Biochemist: The target is an anti-sigma factor antagonist from Gammaproteobacteria: MNIEIETHNNYQVVKLYGEVDLSNSRSIKLDIIKLIKSKNNIIVDFTHLQYIDSSGMASLVEAFNEARENDTEFHIVGANGSPLQVLQLTRLNTVFNLADSVSAVSNNG

The starting binder is a nanobody: QVQLQESGGGLVQAGGSLRLSCTTSGFTSDSPIISWFRQAPGEEREFVGEIITIIDVPRYADSVKGRFTISRDNAKNTFYLQMNSLKTEDTAVYYCARARNGYLAPTRLDAYDPWGQGTQVTVSS

Folding the sequences together gives this model.
Amino acid sequence: MNIEIETHNNYQVVKLYGEVDLSNSRSIKLDIIKLIKSKNNIIVDFTHLQYIDSSGMASLVEAFNEARENDTEFHIVGANGSPLQVLQLTRLNTVFNLADSVSAVSNNG
Amino acid sequence: QVQLQESGGGLVQAGGSLRLSCTTSGFTSDSPIISWFRQAPGEEREFVGEIITIIDVPRYADSVKGRFTISRDNAKNTFYLQMNSLKTEDTAVYYCARARNGYLAPTRLDAYDPWGQGTQVTVSS
Repeated sequence: MNIEIETHNNYQVVKLYGEVDLSNSRSIKLDIIKLIKSKNNIIVDFTHLQYIDSSGMASLVEAFNEARENDTEFHIVGANGSPLQVLQLTRLNTVFNLADSVSAVSNNG
Repeated sequence: QVQLQESGGGLVQAGGSLRLSCTTSGFTSDSPIISWFRQAPGEEREFVGEIITIIDVPRYADSVKGRFTISRDNAKNTFYLQMNSLKTEDTAVYYCARARNGYLAPTRLDAYDPWGQGTQVTVSS
């Protein structure tokens, strides 16, 4: 599995590993949306994410929209390398909260 | 320095329509989150709706869905709240507010800085 989910304070942390593309982006989106519909605040942890394409980004935008609809928080942490470049090129870095780490998010609230 | 100014408020009969404007200045990015809130006397500010420009999907509180529409005029740095089928319970001071990103829940007041000064909407029966 390229995904691990753990609880940290009042957040569900979805850790992504390796590559996110058309082969797995829908499954990852559905897992995140299930958590959101249960009113969980979400952190998506990019720390170990090596690659994400347009299908992966679209899936994360859909999950983000679900969080807005459910009045819950949605954060991205640990973005680096190629995934950070994709966020910047799409300008999604202006909408998503890009924090360094889970502790940076949980300490601020 | 980011500034917001609402306009377009006034007195209208129930069932009527008004369009509010939120003029923005000092933004260095074209990707703000702009939200509308309202406050009736003695009440807390209540979320009305939001628009996130790069996603271009506005959202509304349940109490106004189907009656209110948020839109943007990029050329004028202006955001609009079109209010149709107005009810007396829509009477409030309406504020626009800016959030830098979408990490906090849209209804949290502390997600927003700055706020406009507000415009009064009064809906008579």

Where do they meet?

Structural biologist: Numbering each chain sequentially, the binder's CDR2 residues I52, I54 and I55 cover target V61, F64, R91 and V95. Binder E50 and R59 form salt bridges with target R68 and E69, respectively. CDR3 follows the target from D71 to H75 and reaches V95 and N97. Structures and outcomes alike are computed, so each verdict reflects a modelled interface rather than a measurement.

Biochemist: What happens with I54W+P106Q? Binder I54 lies against target R91 and V95, and P106, in CDR3, against target R68 and D71.

Structural biologist: The candidate ranks far worse than the starting design, which remains the incumbent, our best so far. No reliable binding arrangement emerges. Tryptophan may crowd the site, or losing proline may loosen the loop.

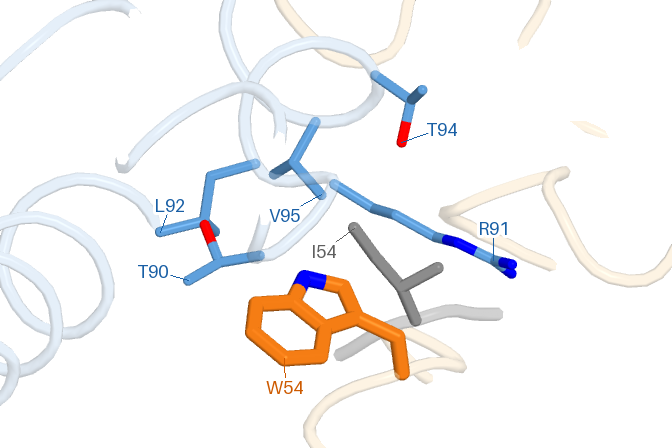
I54W beside target R91, L92 and V95, with the old side chain gray, the new one orange and target residues blue. These views use one predicted model apiece and draw its polar contacts as dashes; some don't hold up in repeat predictions, and the text doesn't count them.

Biochemist: And D30G, in CDR1? That aspartate only grazes target R91.

Structural biologist: Predicted affinity decreases sharply, and the binder cannot be placed with confidence. So faint a contact doesn't explain this, though glycine might make CDR1 too flexible.

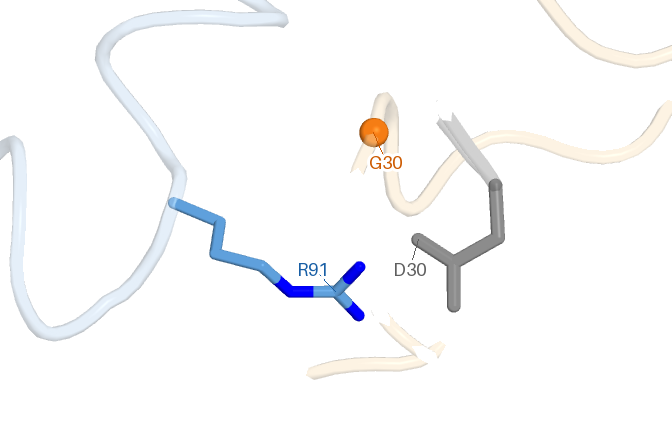
D30G near target R91.

Biochemist: How about I54L+T107P? Alongside the position facing target R91 and V95, it changes a CDR3 threonine that hydrogen-bonds to target D71 through both backbone and side chain.

Structural biologist: It ranks far worse. Leucine keeps isoleucine's partners, but proline hardly reaches D71, and binder G102 loses its hydrogen bonds to target R68 and V95. Proline is the likelier cause, since it has neither a backbone NH nor a hydroxyl to offer the aspartate.

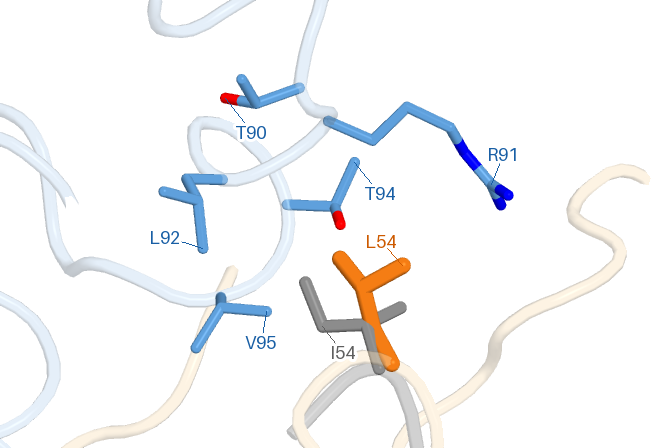
I54L beside target R91, L92 and V95.

Biochemist: I54D+R100L puts an acid where isoleucine meets target R91 and V95, and replaces a CDR3 arginine that brushes target T94. What follows?

Structural biologist: Predicted affinity decreases. Binder D54 forms a salt bridge with target R91 and a hydrogen bond with T94, while the leucine finds no lasting partner. Binder I55 leaves target F64, and G102 loses its bond to target V95. The new polar contacts apparently cannot make up for lost hydrophobic packing.

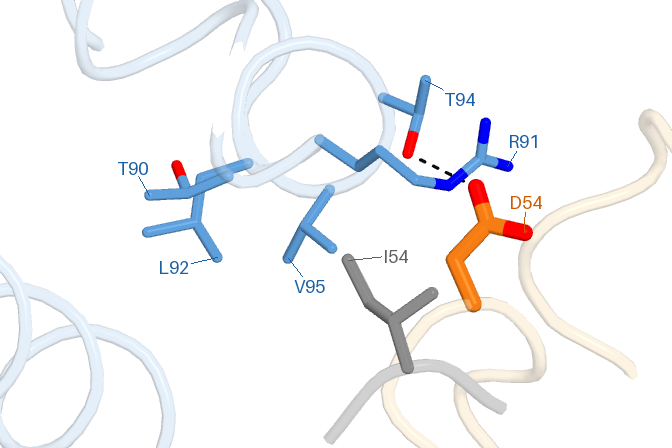
I54D beside target R91, T94 and V95.

Biochemist: What about I54Y+R59G? It replaces the same isoleucine and the CDR2 arginine lying along target N65, R68 and E69.

Structural biologist: That ranks far worse, with no dependable placement. Glycine cannot form the salt bridge to E69, and tyrosine may be too bulky. Either could be responsible.

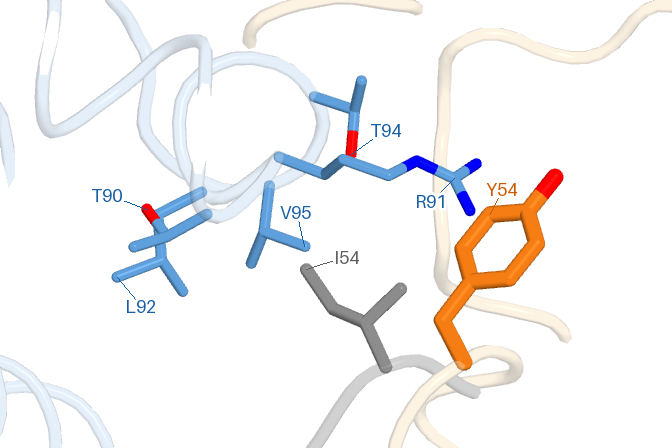
I54Y laid onto the earlier design's pose, near target R91, L92 and V95.

Biochemist: Consider S31Q+G102Q. S31, in CDR1, hydrogen-bonds to target R91, while the backbone of G102, in CDR3, bonds to target R68 and V95.

Structural biologist: The pair ranks worse. Binder Q31 has no stable contact. Q102 keeps the R68 bond and reaches the backbone of target T94 and V95 with its side chain, but the backbone-to-backbone bond disappears, as does binder I55's contact with target F64. Accommodating glutamine may disturb the close fit between the chains.

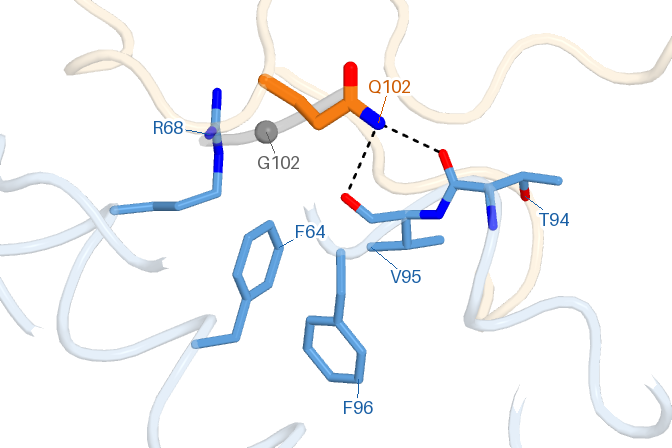
G102Q among target F64, R68, T94, V95 and F96.

Biochemist: And I54L+A105P? The isoleucine touches target R91 and V95, and the alanine, in CDR3, touches target D71 and T72.

Structural biologist: Predicted affinity increases, making this the incumbent. Both positions keep their partners, while L54 adds target L92 and P105 adds target E73. Leucine's shape may suit the patch, and proline may steady the loop, though neither is tested alone. Leucine's presence here also strengthens the suspicion against T107P.

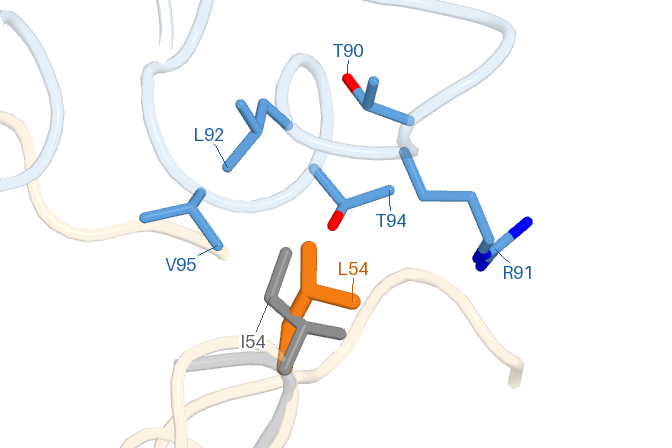
I54L beside target R91, L92 and V95.

Biochemist: From that incumbent, what does V57A+P106S do? V57, in CDR2, skims target N65, and P106 rests on target R68 and D71.

Structural biologist: It ranks far worse and yields no trustworthy arrangement. This again accompanies a polar replacement for P106, suggesting that the ring's packing or rigidity matters, although V57A may contribute.

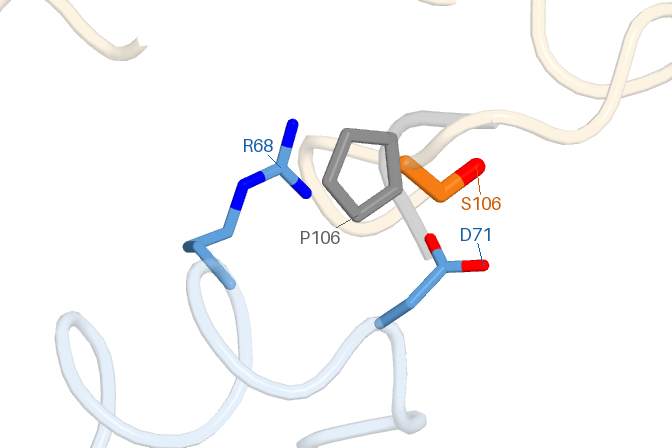
P106S laid onto the earlier design's pose, near target R68 and D71.

Biochemist: How does L54V+P105R fare? The leucine covers target R91, L92 and V95, and the proline spans target D71 to E73.

Structural biologist: Predicted affinity decreases. Valine misses L92, arginine misses E73, and binder L104 also comes away from E73. A shorter side chain at 54 and a less constrained CDR3 could each weaken the packing.

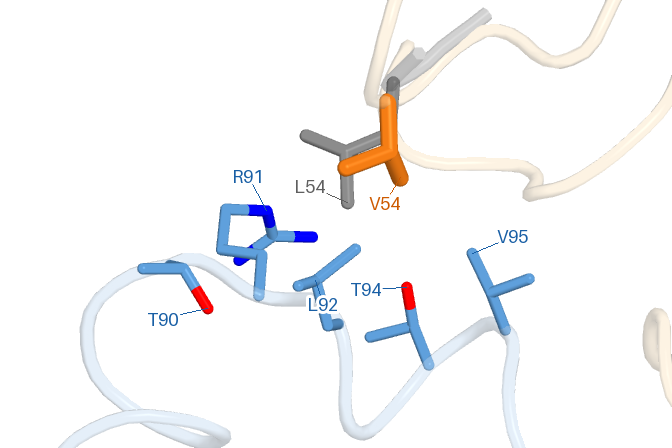
L54V beside target R91, L92 and V95.

Biochemist: What of R59Q+P105N? The arginine lies against target R68 and pairs with E69, while the proline sits along target D71 to E73.

Structural biologist: This candidate ranks far worse, and its position on the target is uncertain. Removing a salt bridge and a loop constraint together may undermine both CDR2 and CDR3.

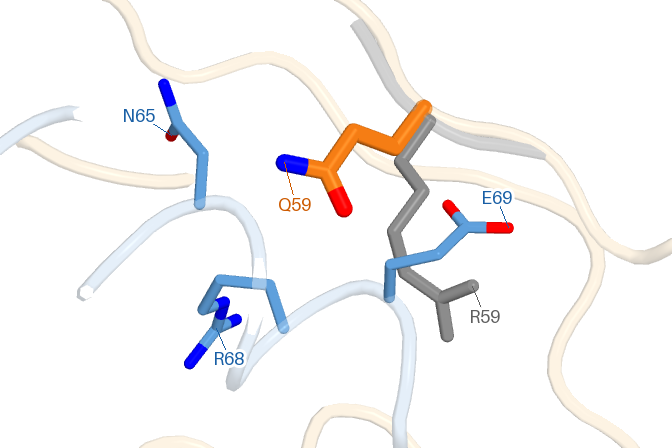
R59Q laid onto the earlier design's pose, near target N65, R68 and E69.

Biochemist: P32N+R100V changes residues in CDR1 and CDR3 that both just reach target T94. What is the result?

Structural biologist: It ranks about level, so the incumbent stays. Binder N32 has no persistent contact, and V100 still only brushes T94. Binder D30 gains a salt bridge to target R91 and S31 meets T94, but binder N101 leaves target V95. These peripheral changes may offset one another.

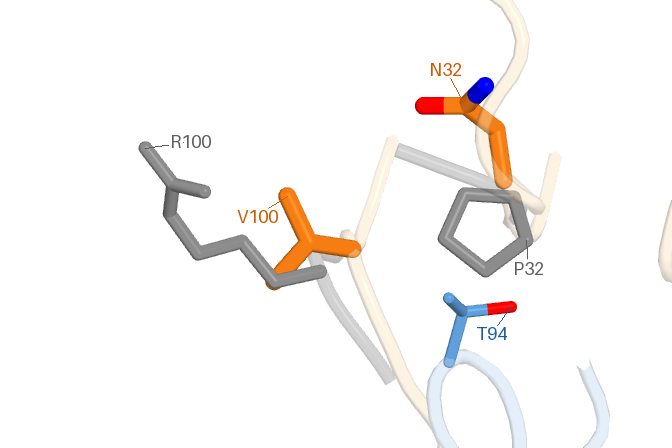
R100V and P32N near target T94.

Biochemist: And P32E alone, replacing that proline at the edge of target T94?

Structural biologist: Predicted affinity is essentially unchanged, and the substitution isn't kept. Glutamate finds no regular partner. Again binder D30 pairs with target R91 while binder N101 leaves target V95. Position 32 seems tolerant, probably because it contributes little directly.

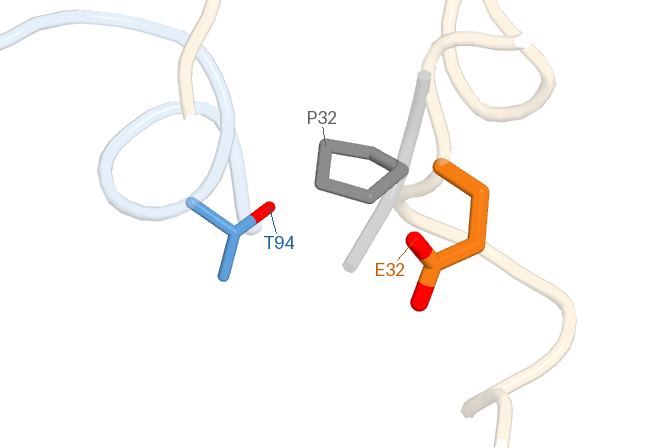
P32E near target T94.

Biochemist: What about D30Q+R59Q? The aspartate lightly touches target R91, and the arginine contacts target R68 and E69.

Structural biologist: It ranks worse. Binder Q30 remains marginal at R91, while Q59 keeps R68 but loses E69. Neutral glutamine cannot replace the charge pairing, a plausible cause, though D30G warns against assuming that position 30 is harmless to change.

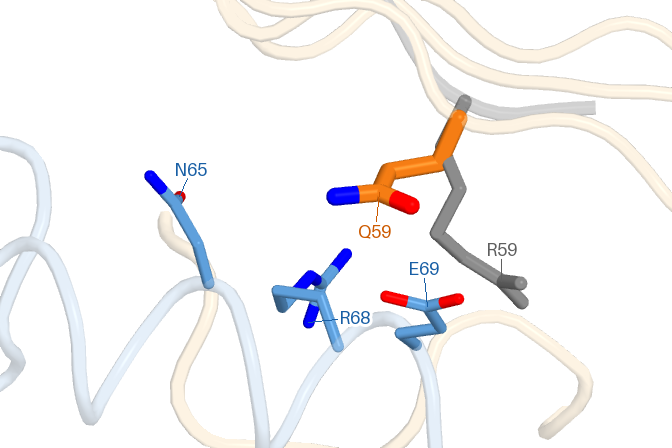
R59Q beside target N65, R68 and E69.

Biochemist: How about V57T+D110E? The valine skims target N65, and D110, in CDR3, has no consistent target contact.

Structural biologist: It ranks better and becomes the incumbent. Binder T57 settles against N65, while E110 still has no steady partner. Threonine is close to valine in size, and its hydroxyl may suit a polar neighbour. The contacts explain this only partly, because binder G102 and Y103 lose backbone bonds to target R68 and F74, and binder L104 leaves target E73.

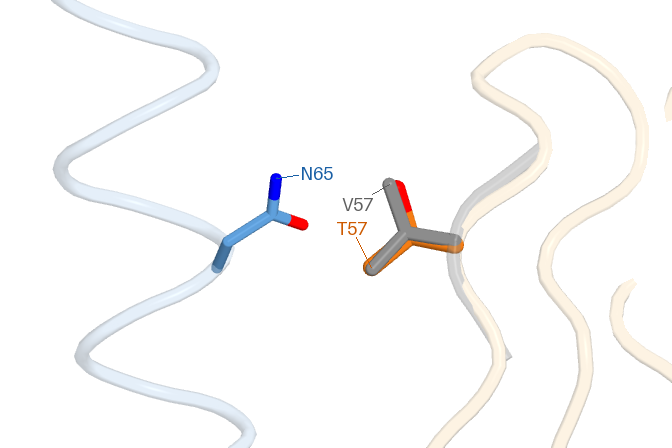
V57T beside target N65.

Biochemist: What does Y103G do? This CDR3 tyrosine now rests on target H75 and N97 and hydrogen-bonds to the backbone of target N108.

Structural biologist: Predicted affinity increases, and this candidate takes over as incumbent. The tyrosine's contacts vanish, but G103 restores the backbone bond to target F74. Binder N101 trades target V95 for F96 and N97, hydrogen-bonding to the latter, while the framework's K65 loses its salt bridge to target E69. Removing the ring probably lets the loop fit the target's backbone more closely.

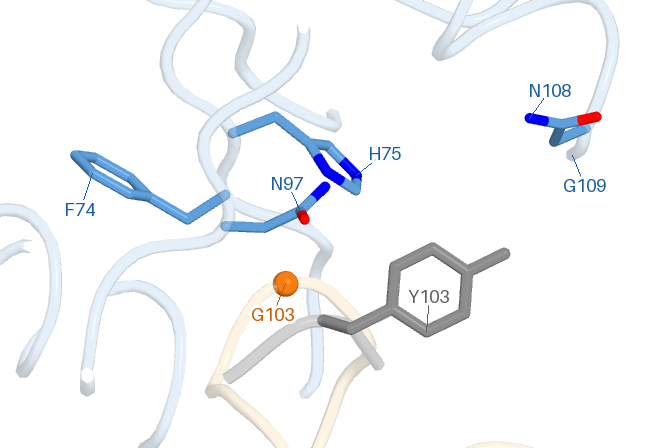
Y103G among target F74, H75, N97 and N108.

Biochemist: And P106Y, replacing the proline against target R68 and D71?

Structural biologist: That ranks worse. Tyrosine retains both partners and even adds a backbone hydrogen bond to D71, so the contacts don't account for the decline. Proline's restriction of the backbone may be what matters, which would also fit the glutamine and serine candidates.

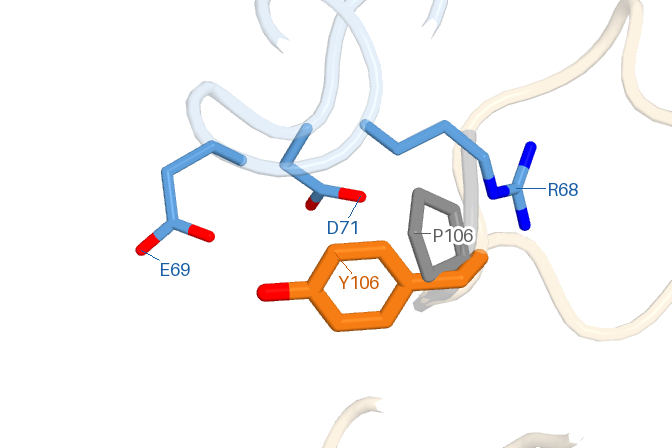
P106Y beside target R68, E69 and D71.

Biochemist: What happens with R59K+R108G? Binder R59 touches target R68 and pairs with E69, and binder R108, in CDR3, pairs with target E73.

Structural biologist: There is a large decrease in predicted affinity. The binder shifts, lysine only grazes target N65 and E69, and glycine holds no contact. Binder N101 and L104 lose interactions too. Losing both salt bridges is the likely reason, and in this pairing a positive charge at 59 isn't enough to preserve its bridge.

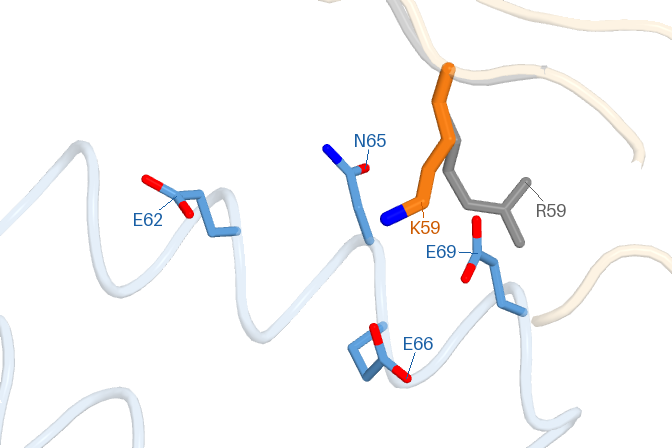
R59K with the old binder laid onto the new pose, near target E62, N65, E66 and E69.

Biochemist: And L54V+G102D? The leucine meets target R91, L92 and V95, and the glycine's backbone bonds to target R68 and V95.

Structural biologist: It ranks worse than the incumbent. Valine again misses L92. Binder D102 exchanges glycine's bonds for a backbone bond to target N97, and binder N101 loses its hold on target F96 and N97. Reduced hydrophobic coverage and a rearranged CDR3 may both contribute.

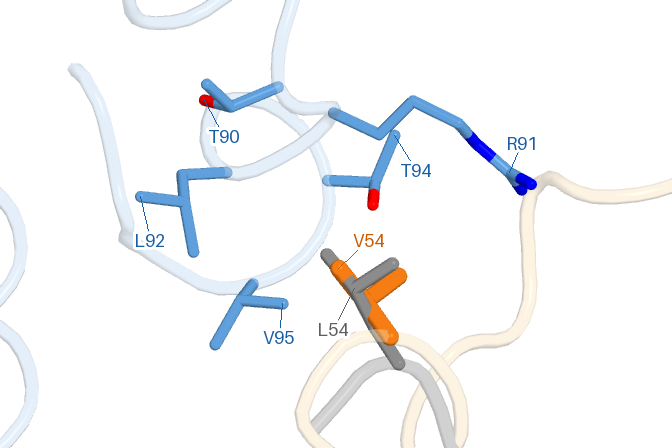
L54V beside target R91, L92 and V95.

Biochemist: Which design is best overall?

Structural biologist: The one carrying I54L+V57T+Y103G+A105P+D110E. It ranks far better than the start, with a confidently predicted interface. Its sequence is: QVQLQESGGGLVQAGGSLRLSCTTSGFTSDSPIISWFRQAPGEEREFVGEIITLIDTPRYADSVKGRFTISRDNAKNTFYLQMNSLKTEDTAVYYCARARNGGLPPTRLEAYDPWGQGTQVTVSS

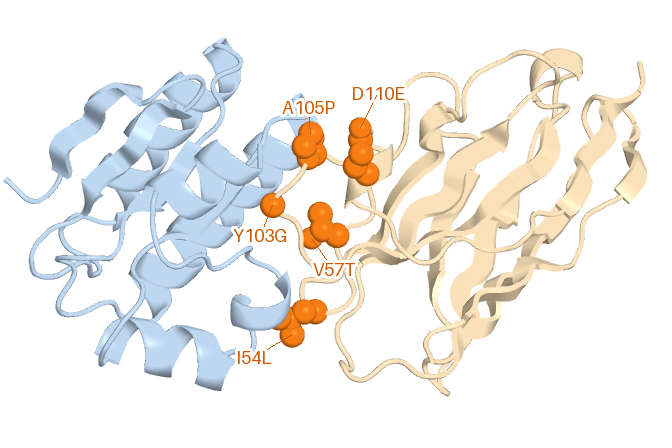
The whole final complex, with the target pale blue, the binder pale orange and the side chains that differ from the start as orange spheres.

Biochemist: So what does this target want from a binder?

Structural biologist: The predictions favor medium-sized aliphatic side chains over target V61, F64, L92 and V95, supplied by binder I52, L54 and I55. Around them, they favor complementary charges: binder E50 with target R68, binder R59 with target E69, and binder R108 with target E73. Binder D30 is worth retaining near target R91, and T57 appears to suit target N65. The case for binder E50, I52 and I55 rests on contacts alone, and D110E may simply be a passenger.

In CDR3, they favor a close backbone fit followed by a firm turn: N101 against target F96 and N97, glycines at 102 and 103 to pair with target V95 and F74, prolines at 105 and 106, and T107 to hydrogen-bond with target D71.

On the binder, single substitutions argue against glycine at 30 and tyrosine at 106. Paired substitutions argue, less directly, against aromatic, acidic or shorter residues at 54, a side chain at 102, proline at 107, and giving up the arginines at 59 and 108.